The surface this binder covers on its target, a DUF1798 family protein from Listeriaceae, is a stretch of helices flanked by loops. The helices offer methionines and valines among charged and polar side chains, while the loops carry several aromatic rings. The binder is a helical minibinder of 67 residues.

Target sequence: MSEIQDVTLVMLRHNEAIWELYLANQAEQQTFDFYKDMKPFVDGVKETCDLWLSLVIPWVRTARPTYLGESQLQQVADNIQMIAVSAFNGKSFYKHFNDHYQSVDYTLKRVMEKAP

Starting binder: NIAEVEEALEILRAFLRAFREGVEEAVRGASSEGAAQAARDYWRYYSQFFVRLIGRAEEELRELRAQ

Structure prediction before any mutation:
Amino acid sequence: MSEIQDVTLVMLRHNEAIWELYLANQAEQQTFDFYKDMKPFVDGVKETCDLWLSLVIPWVRTARPTYLGESQLQQVADNIQMIAVSAFNGKSFYKHFNDHYQSVDYTLKRVMEKAP
Amino acid sequence: NIAEVEEALEILRAFLRAFREGVEEAVRGASSEGAAQAARDYWRYYSQFFVRLIGRAEEELRELRAQ
Repeated sequence: MSEIQDVTLVMLRHNEAIWELYLANQAEQQTFDFYKDMKPFVDGVKETCDLWLSLVIPWVRTARPTYLGESQLQQVADNIQMIAVSAFNGKSFYKHFNDHYQSVDYTLKRVMEKAP
Repeated sequence: NIAEVEEALEILRAFLRAFREGVEEAVRGASSEGAAQAARDYWRYYSQFFVRLIGRAEEELRELRAQ
């Protein structure tokens, strides 16, 4: 499995953890501490995004895989971080959250398929 | 449609307001200036995603209303 595929799997795991956190809060809103809960969680997602982009952006520029572009991949990193933050508040955000979760999942799976 | 975009805007604005209030509370309760600055940096970095999303929704709403 390539380094791109390894890190993309970590991105997929983050997206699943974000989904589970959101659904748990939607069902029963938990209180959370910014320093103990939100910051470590969101920081972990951001660190993975930074590493992932450092790998996938040069790959896309060189290999030019079909239907994957640089702006699309940047949008994935933006979207997963945004939903990582919003997952801590489950109130009436389901359509927005679900749309971003699905978009991230879809593109990450396309990267898994096309990565060297 | 217009009604869906208006609802999305209300939800996004309410979330951003709640996020700001939570960060302000974290700053006030911070155990150190370093912790306070970390909370402020979080607001500065992550609020931009929601501001951009709100801006795109506002643009879409203007376009729909102009039709």

Every structure here is a model, and every effect on binding is computed from those models rather than measured. Each mutant is compared with its parent, the best design up to that point.

Tighter or looser binding after A26M?

Prediction: Looser. In the parent, Ala26 on the binder's first helix rests against target Phe34 and Tyr35, with a backbone hydrogen bond to Tyr35. The methionine mutant has no reliably placed pose, so the contacts cannot say what goes wrong. Alanine stays.

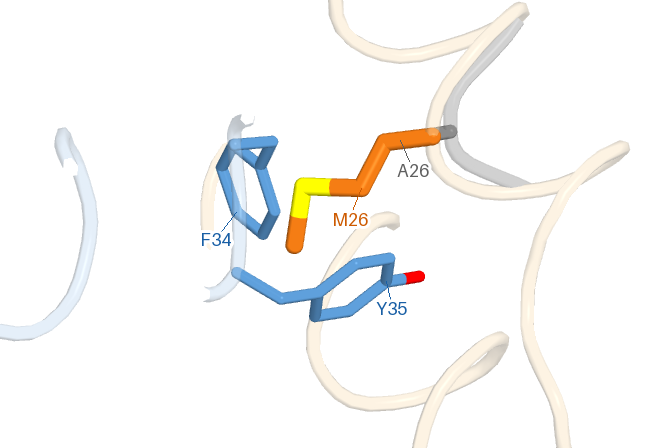
A26M laid onto the parent's pose near target Phe34 and Tyr35, with the old side chain gray, the new one orange and target residues blue. Each close-up shows one of several predicted models, with close polar atoms joined by dashes; only those that persist from model to model count as bonds in the text.

True or false: relative to the parent, I11T would favor binding to the target.

Prediction: False; binding would be about the same. Ile11, on the binder's first helix, lies against target Ser92 and Phe93, whereas the smaller, more polar threonine only grazes Lys91 and Ser92. The isoleucine's packing seems to add little, and the parent is kept.

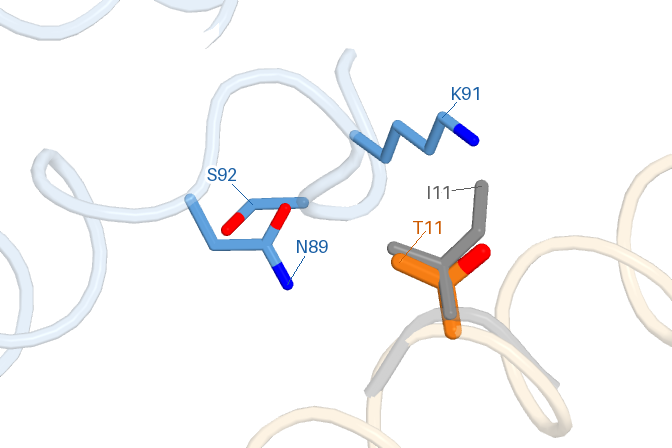
I11T with target Asn89, Lys91 and Ser92, the parent laid onto the new pose.

Relative to the parent, is the G22A mutant a tighter or a looser binder?

Prediction: Tighter. Neither glycine nor alanine makes steady contact with the target from this first-helix position, so contacts do not explain the gain. Alanine favors a helix more than glycine does and may steady the binder's fold. G22A is carried forward.

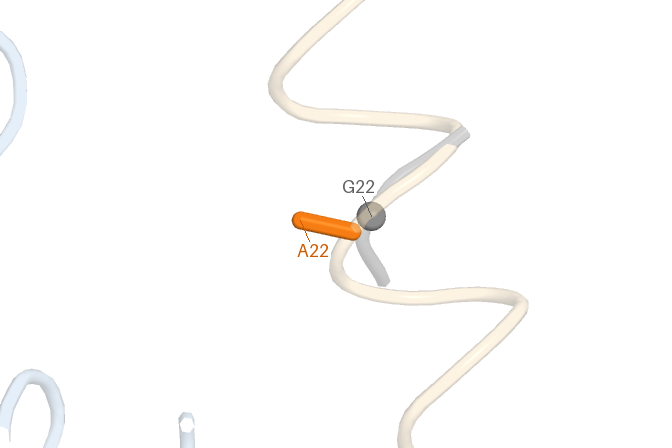
G22A, with no target residue near enough to be drawn.

How would A26R change the binder's engagement with the target?

Prediction: It strengthens engagement greatly. Arginine keeps alanine's packing against target Tyr35 but gives up the backbone hydrogen bond and the contact with Phe34, and the pose shifts. Binder Val5 now meets target Phe93, and binder Glu7 forms a salt bridge with target Lys91. Binder Ile11 moves from target Ser92 and Phe93 to Lys91, while binder Phe15 leaves target Val85. The benefit may come from this reseating as much as from the arginine's own contact. A26R joins the parent.

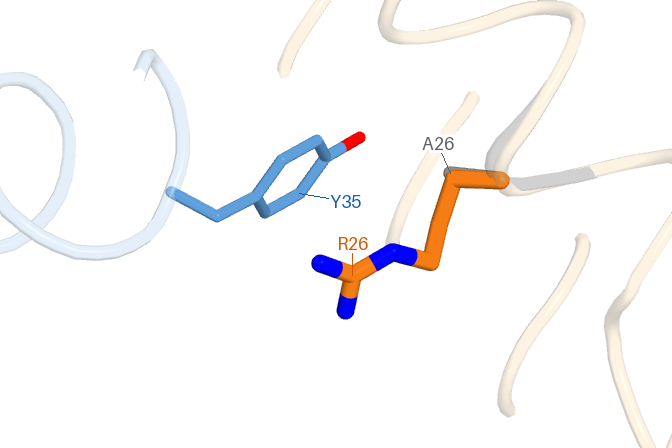
A26R beside target Tyr35, the previous parent laid onto the new pose.

Evaluate Y46W: better binder, worse binder, or equivalent?

Prediction: Roughly equivalent. Tyr46, on the binder's second helix, touches target Val42 and hydrogen bonds to the Asp43 side chain and the backbone of both residues. Tryptophan loses those bonds but spreads across target Val42, Lys46, Gln81 and Val85. Broader packing plausibly offsets the missing polar contacts. Tyrosine stays.

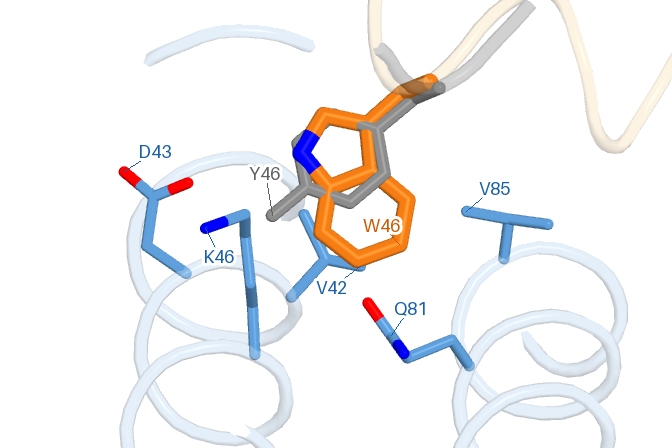
Y46W among target Val42, Asp43, Lys46, Gln81 and Val85.

Tighter or looser binding after F49R?

Prediction: Much looser. The parent's Phe49, on the second helix, sits against target Gln81 and Met82. With arginine, no dependable pose emerges. A charged group is probably a poor substitute for a ring lying on methionine, and the mutation is dropped.

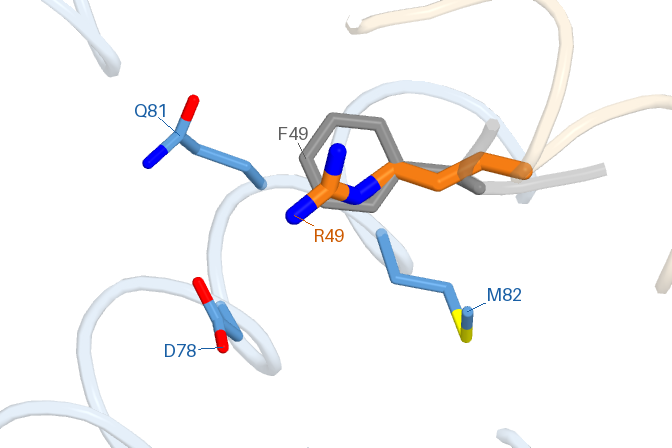
F49R with target Asp78, Gln81 and Met82.

True or false: L53K would improve on the parent's binding.

Prediction: False; it would strongly disfavor binding. Binder Leu53, a turn beyond Phe49, also leans on target Met82, and the lysine mutant cannot be placed with confidence. Lost hydrophobic contact or an unwelcome positive charge could be responsible. Leucine is retained.

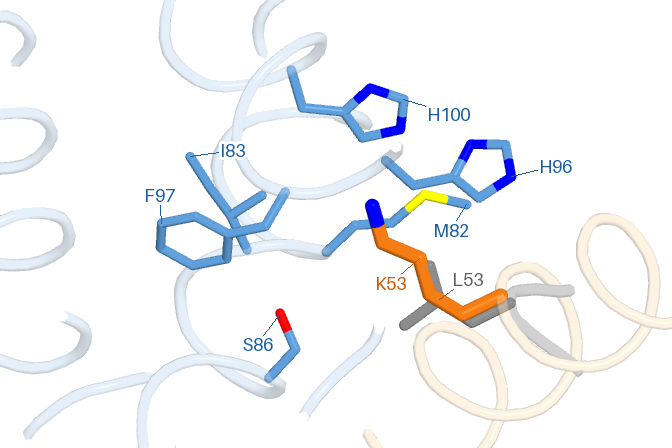
L53K laid onto the parent's pose, with target Met82, Ser86, His96 and their neighbors.

Compared with the parent, does the A8I mutant bind more tightly or more loosely?

Prediction: Far more loosely. Ala8, early in the binder's first helix, touches target Phe93, but isoleucine leaves the binding pose uncertain. A space that suits a methyl group may be too shallow for a branched side chain. Alanine stays.

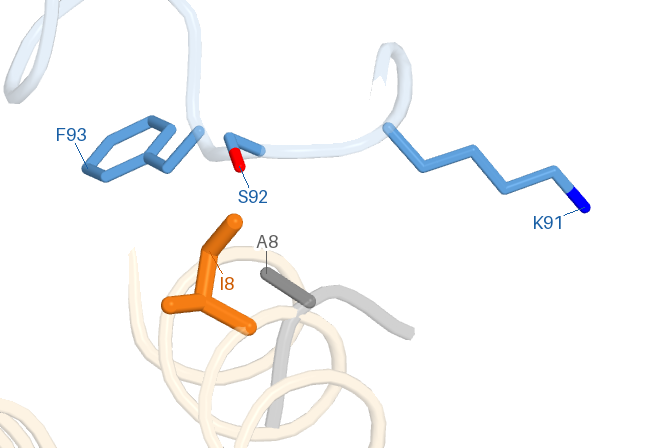
A8I beside target Lys91, Ser92 and Phe93.

How would F49G change engagement with the target?

Prediction: It weakens engagement sharply. Glycine removes the binder's ring from target Gln81 and Met82, and no convincing pose remains. It may also loosen the helix, but together with the arginine result this suggests that the ring's packing matters. Phe49 is kept.

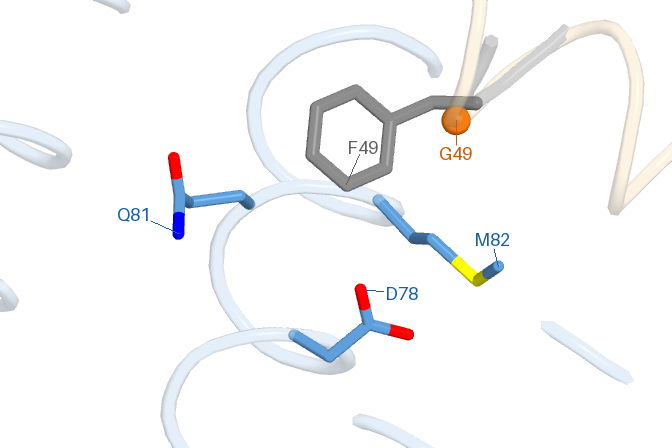
F49G laid onto the parent's pose near target Asp78, Gln81 and Met82.

Evaluate A22F: better, worse, or equivalent?

Prediction: A much worse binder. In the current parent's pose, Ala22 touches target Phe34. Phenylalanine reaches both Phe34 and Tyr35, so the contacts alone do not account for the loss. Its bulk may strain the fit against this loop, and the mutation is set aside.

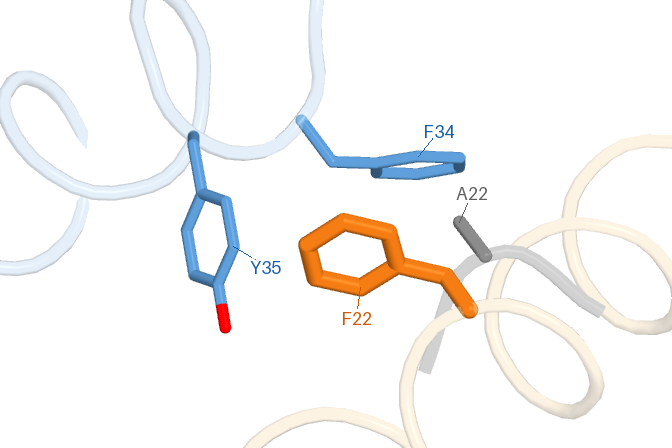
A22F with target Phe34 and Tyr35.

Tighter or looser binding after Y42M+Y45E+Y46A?

Prediction: Much looser. These second-helix tyrosines combine packing with hydrogen bonding. Binder Tyr42 lies against target Phe34, Tyr35, Met38 and Lys39 and bonds to the backbone of Phe34 and Lys39. Binder Tyr45 contacts target Lys46 and Gln81, bonding to the latter, and binder Tyr46 engages target Val42 and Asp43. Without them the model finds no trustworthy pose, though the loss cannot be pinned on any single mutation. The parent stands.

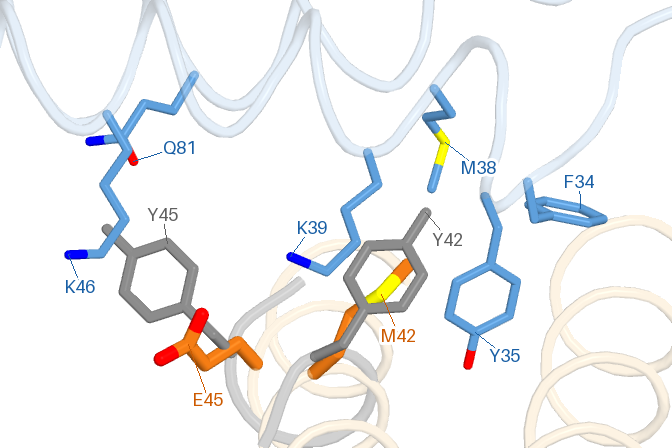
Y42M+Y45E from the triple mutant, laid onto the parent's pose with target Phe34, Tyr35, Met38, Lys39, Lys46 and Gln81.

True or false: relative to the parent, A22L would favor binding.

Prediction: False; it would heavily disfavor binding. Where binder Ala22 fits against target Phe34, leucine gives no settled pose. Both an aromatic and an aliphatic replacement fare badly, which points to size as the likely problem. Alanine remains.

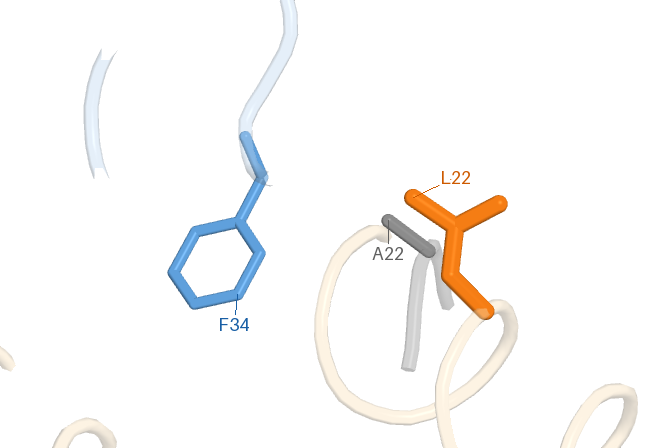
A22L next to target Phe34.

Is the I11G mutant a tighter or a looser binder than the parent?

Prediction: Tighter. Binder Ile11 rests on target Lys91, while glycine merely brushes Asn89, so the contacts offer no direct explanation. Removing the side chain may let the first helix settle more comfortably beside the loop. Threonine brought no such gain, but it is still branched and was tried in an earlier pose. I11G is carried forward.

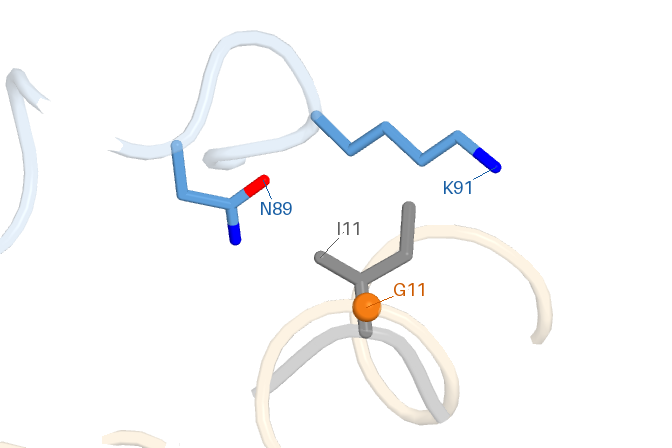
I11G with target Asn89 and Lys91.

How would Y46I change the binder's engagement?

Prediction: It weakens engagement. In this parent, Tyr46 touches target Val42 and Val85 and hydrogen bonds to Val42 and Asp43. Isoleucine contacts target Met38 and Val85 but cannot make those bonds. Binder Tyr45 picks up target Val42, while binder Tyr42 loses its packing against target Phe34 and Met38 and its bond to the Phe34 backbone. Since tryptophan was tolerated without tyrosine's bonds, a large ring may be what counts at position 46. Tyrosine is kept.

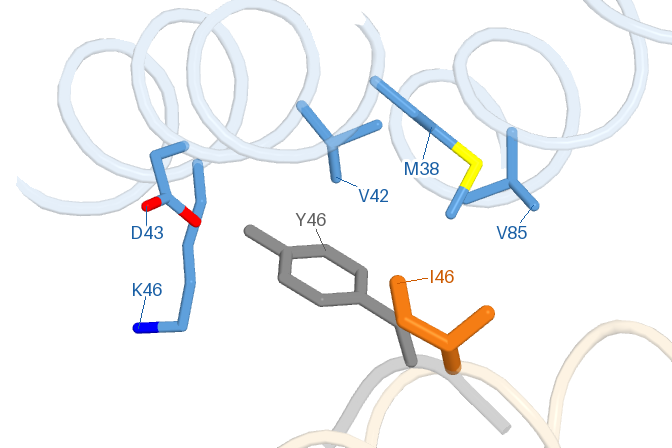
Y46I among target Met38, Val42, Asp43, Lys46 and Val85.

Evaluate F50L+L53E+A57L: better binder, worse binder, or equivalent?

Prediction: Better binder. On the binder's second helix, Leu50 keeps phenylalanine's contact with target Val85. At position 53, leucine touched target Met82 and His96; glutamate leaves Met82 but stays against His96 and hydrogen bonds to it. Binder Leu57 reaches target Phe93, where alanine had no steady partner. Elsewhere, binder Phe15 loses target Met38 and binder Phe49 loses target Val85.

The new bond and hydrophobic contact plausibly outweigh those losses, but no mutant separates their contributions. All three mutations are carried forward.

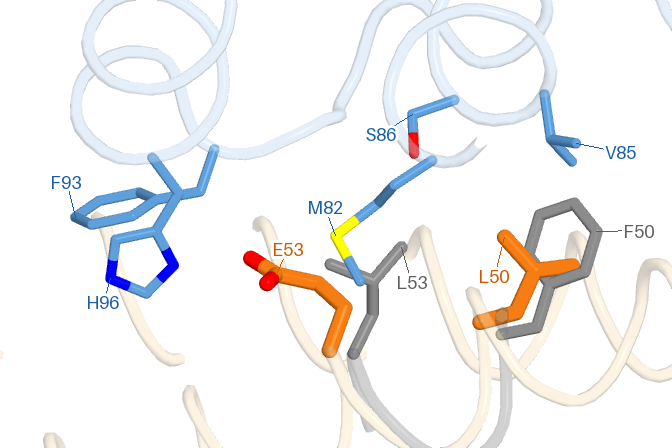
F50L+L53E from the triple mutant, with target Met82, Val85, Ser86, Phe93 and His96.

Tighter or looser binding after Y42F?

Prediction: Neither, really. Without its hydroxyl, binder residue 42 loses the hydrogen bonds to the backbone of target Phe34 and Lys39. It also stops touching Phe34, but remains against Tyr35, Met38 and Lys39. The ring appears to do most of the work, and the parent keeps its tyrosine.

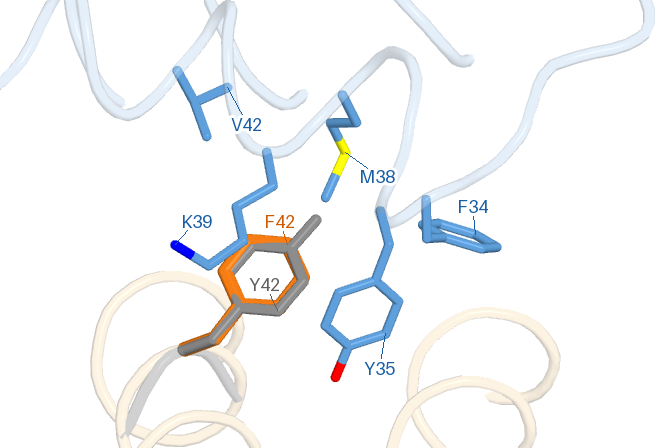
Y42F with target Phe34, Tyr35, Met38, Lys39 and Val42.

True or false: E4A would favor binding over the parent.

Prediction: False; binding would be essentially unaffected. Near the start of the binder's first helix, glutamate and alanine alike only skim target Phe93. The position seems peripheral, and Glu4 stays.

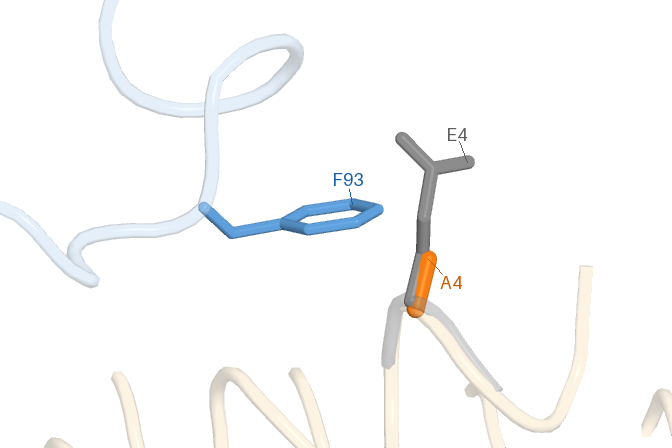
E4A near target Phe93.

Relative to the current parent, is the A22L mutant a tighter or a looser binder?

Prediction: Far looser. Binder Ala22 still sits against target Phe34, and leucine again leaves the pose unresolved. The intervening mutations have apparently opened no extra room here, so alanine is retained.

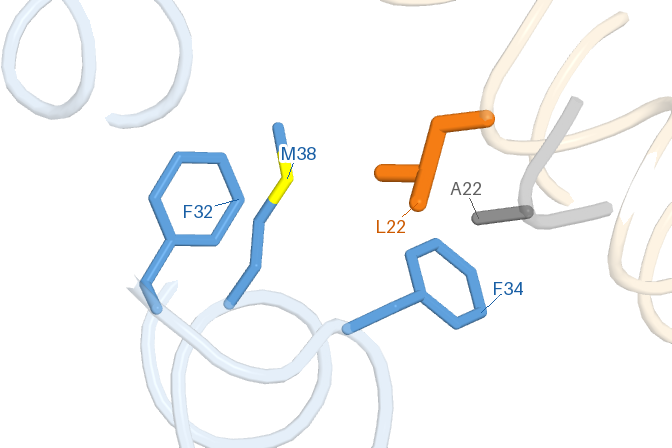
A22L with target Phe32, Phe34 and Met38.

The best design of the series carries I11G+G22A+A26R+F50L+L53E+A57L. It is predicted to bind far better than the start, with a confidently modelled interface.

Final binder: NIAEVEEALEGLRAFLRAFREAVEERVRGASSEGAAQAARDYWRYYSQFLVREIGRLEEELRELRAQ

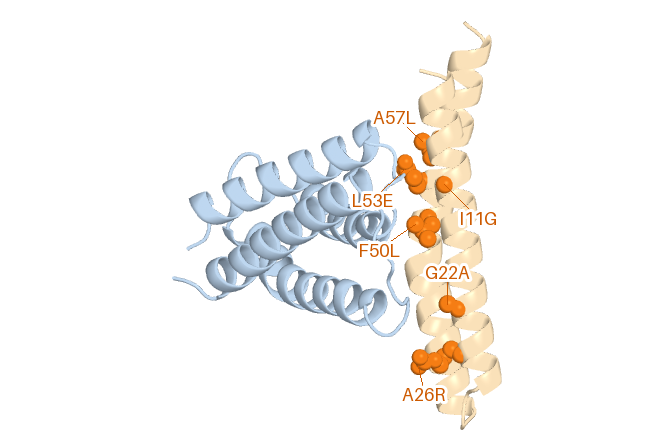
The whole final complex, with the target pale blue, the binder pale orange and side chains that differ from the start as orange spheres.

The predictions favor a binder that lays aromatic rings from its second helix across the target's helices. Position 42 takes tyrosine or phenylalanine against target Tyr35, Met38 and Lys39. Position 46 takes tyrosine or tryptophan over target Val42 and Val85, and position 49 prefers phenylalanine against target Gln81 and Met82. Binder Tyr45 adds contact beside them, though it was never changed alone. Farther along, binder Leu50, Glu53 and Leu57 are favored as a set, meeting target Val85, His96 and Phe93 respectively.

On the first helix, the predictions favor small side chains close to the target's loops: alanine at positions 8 and 22, and glycine at 11. Binder Phe15 and Phe19, neither of them varied, pack around target Phe34, and arginine is the preferred residue at 26, against target Tyr35. The choices to avoid are bulk at 8 or 22, methionine at 26, isoleucine at 46, arginine or glycine at 49, lysine at 53, and stripping the rings from 42, 45 and 46 together.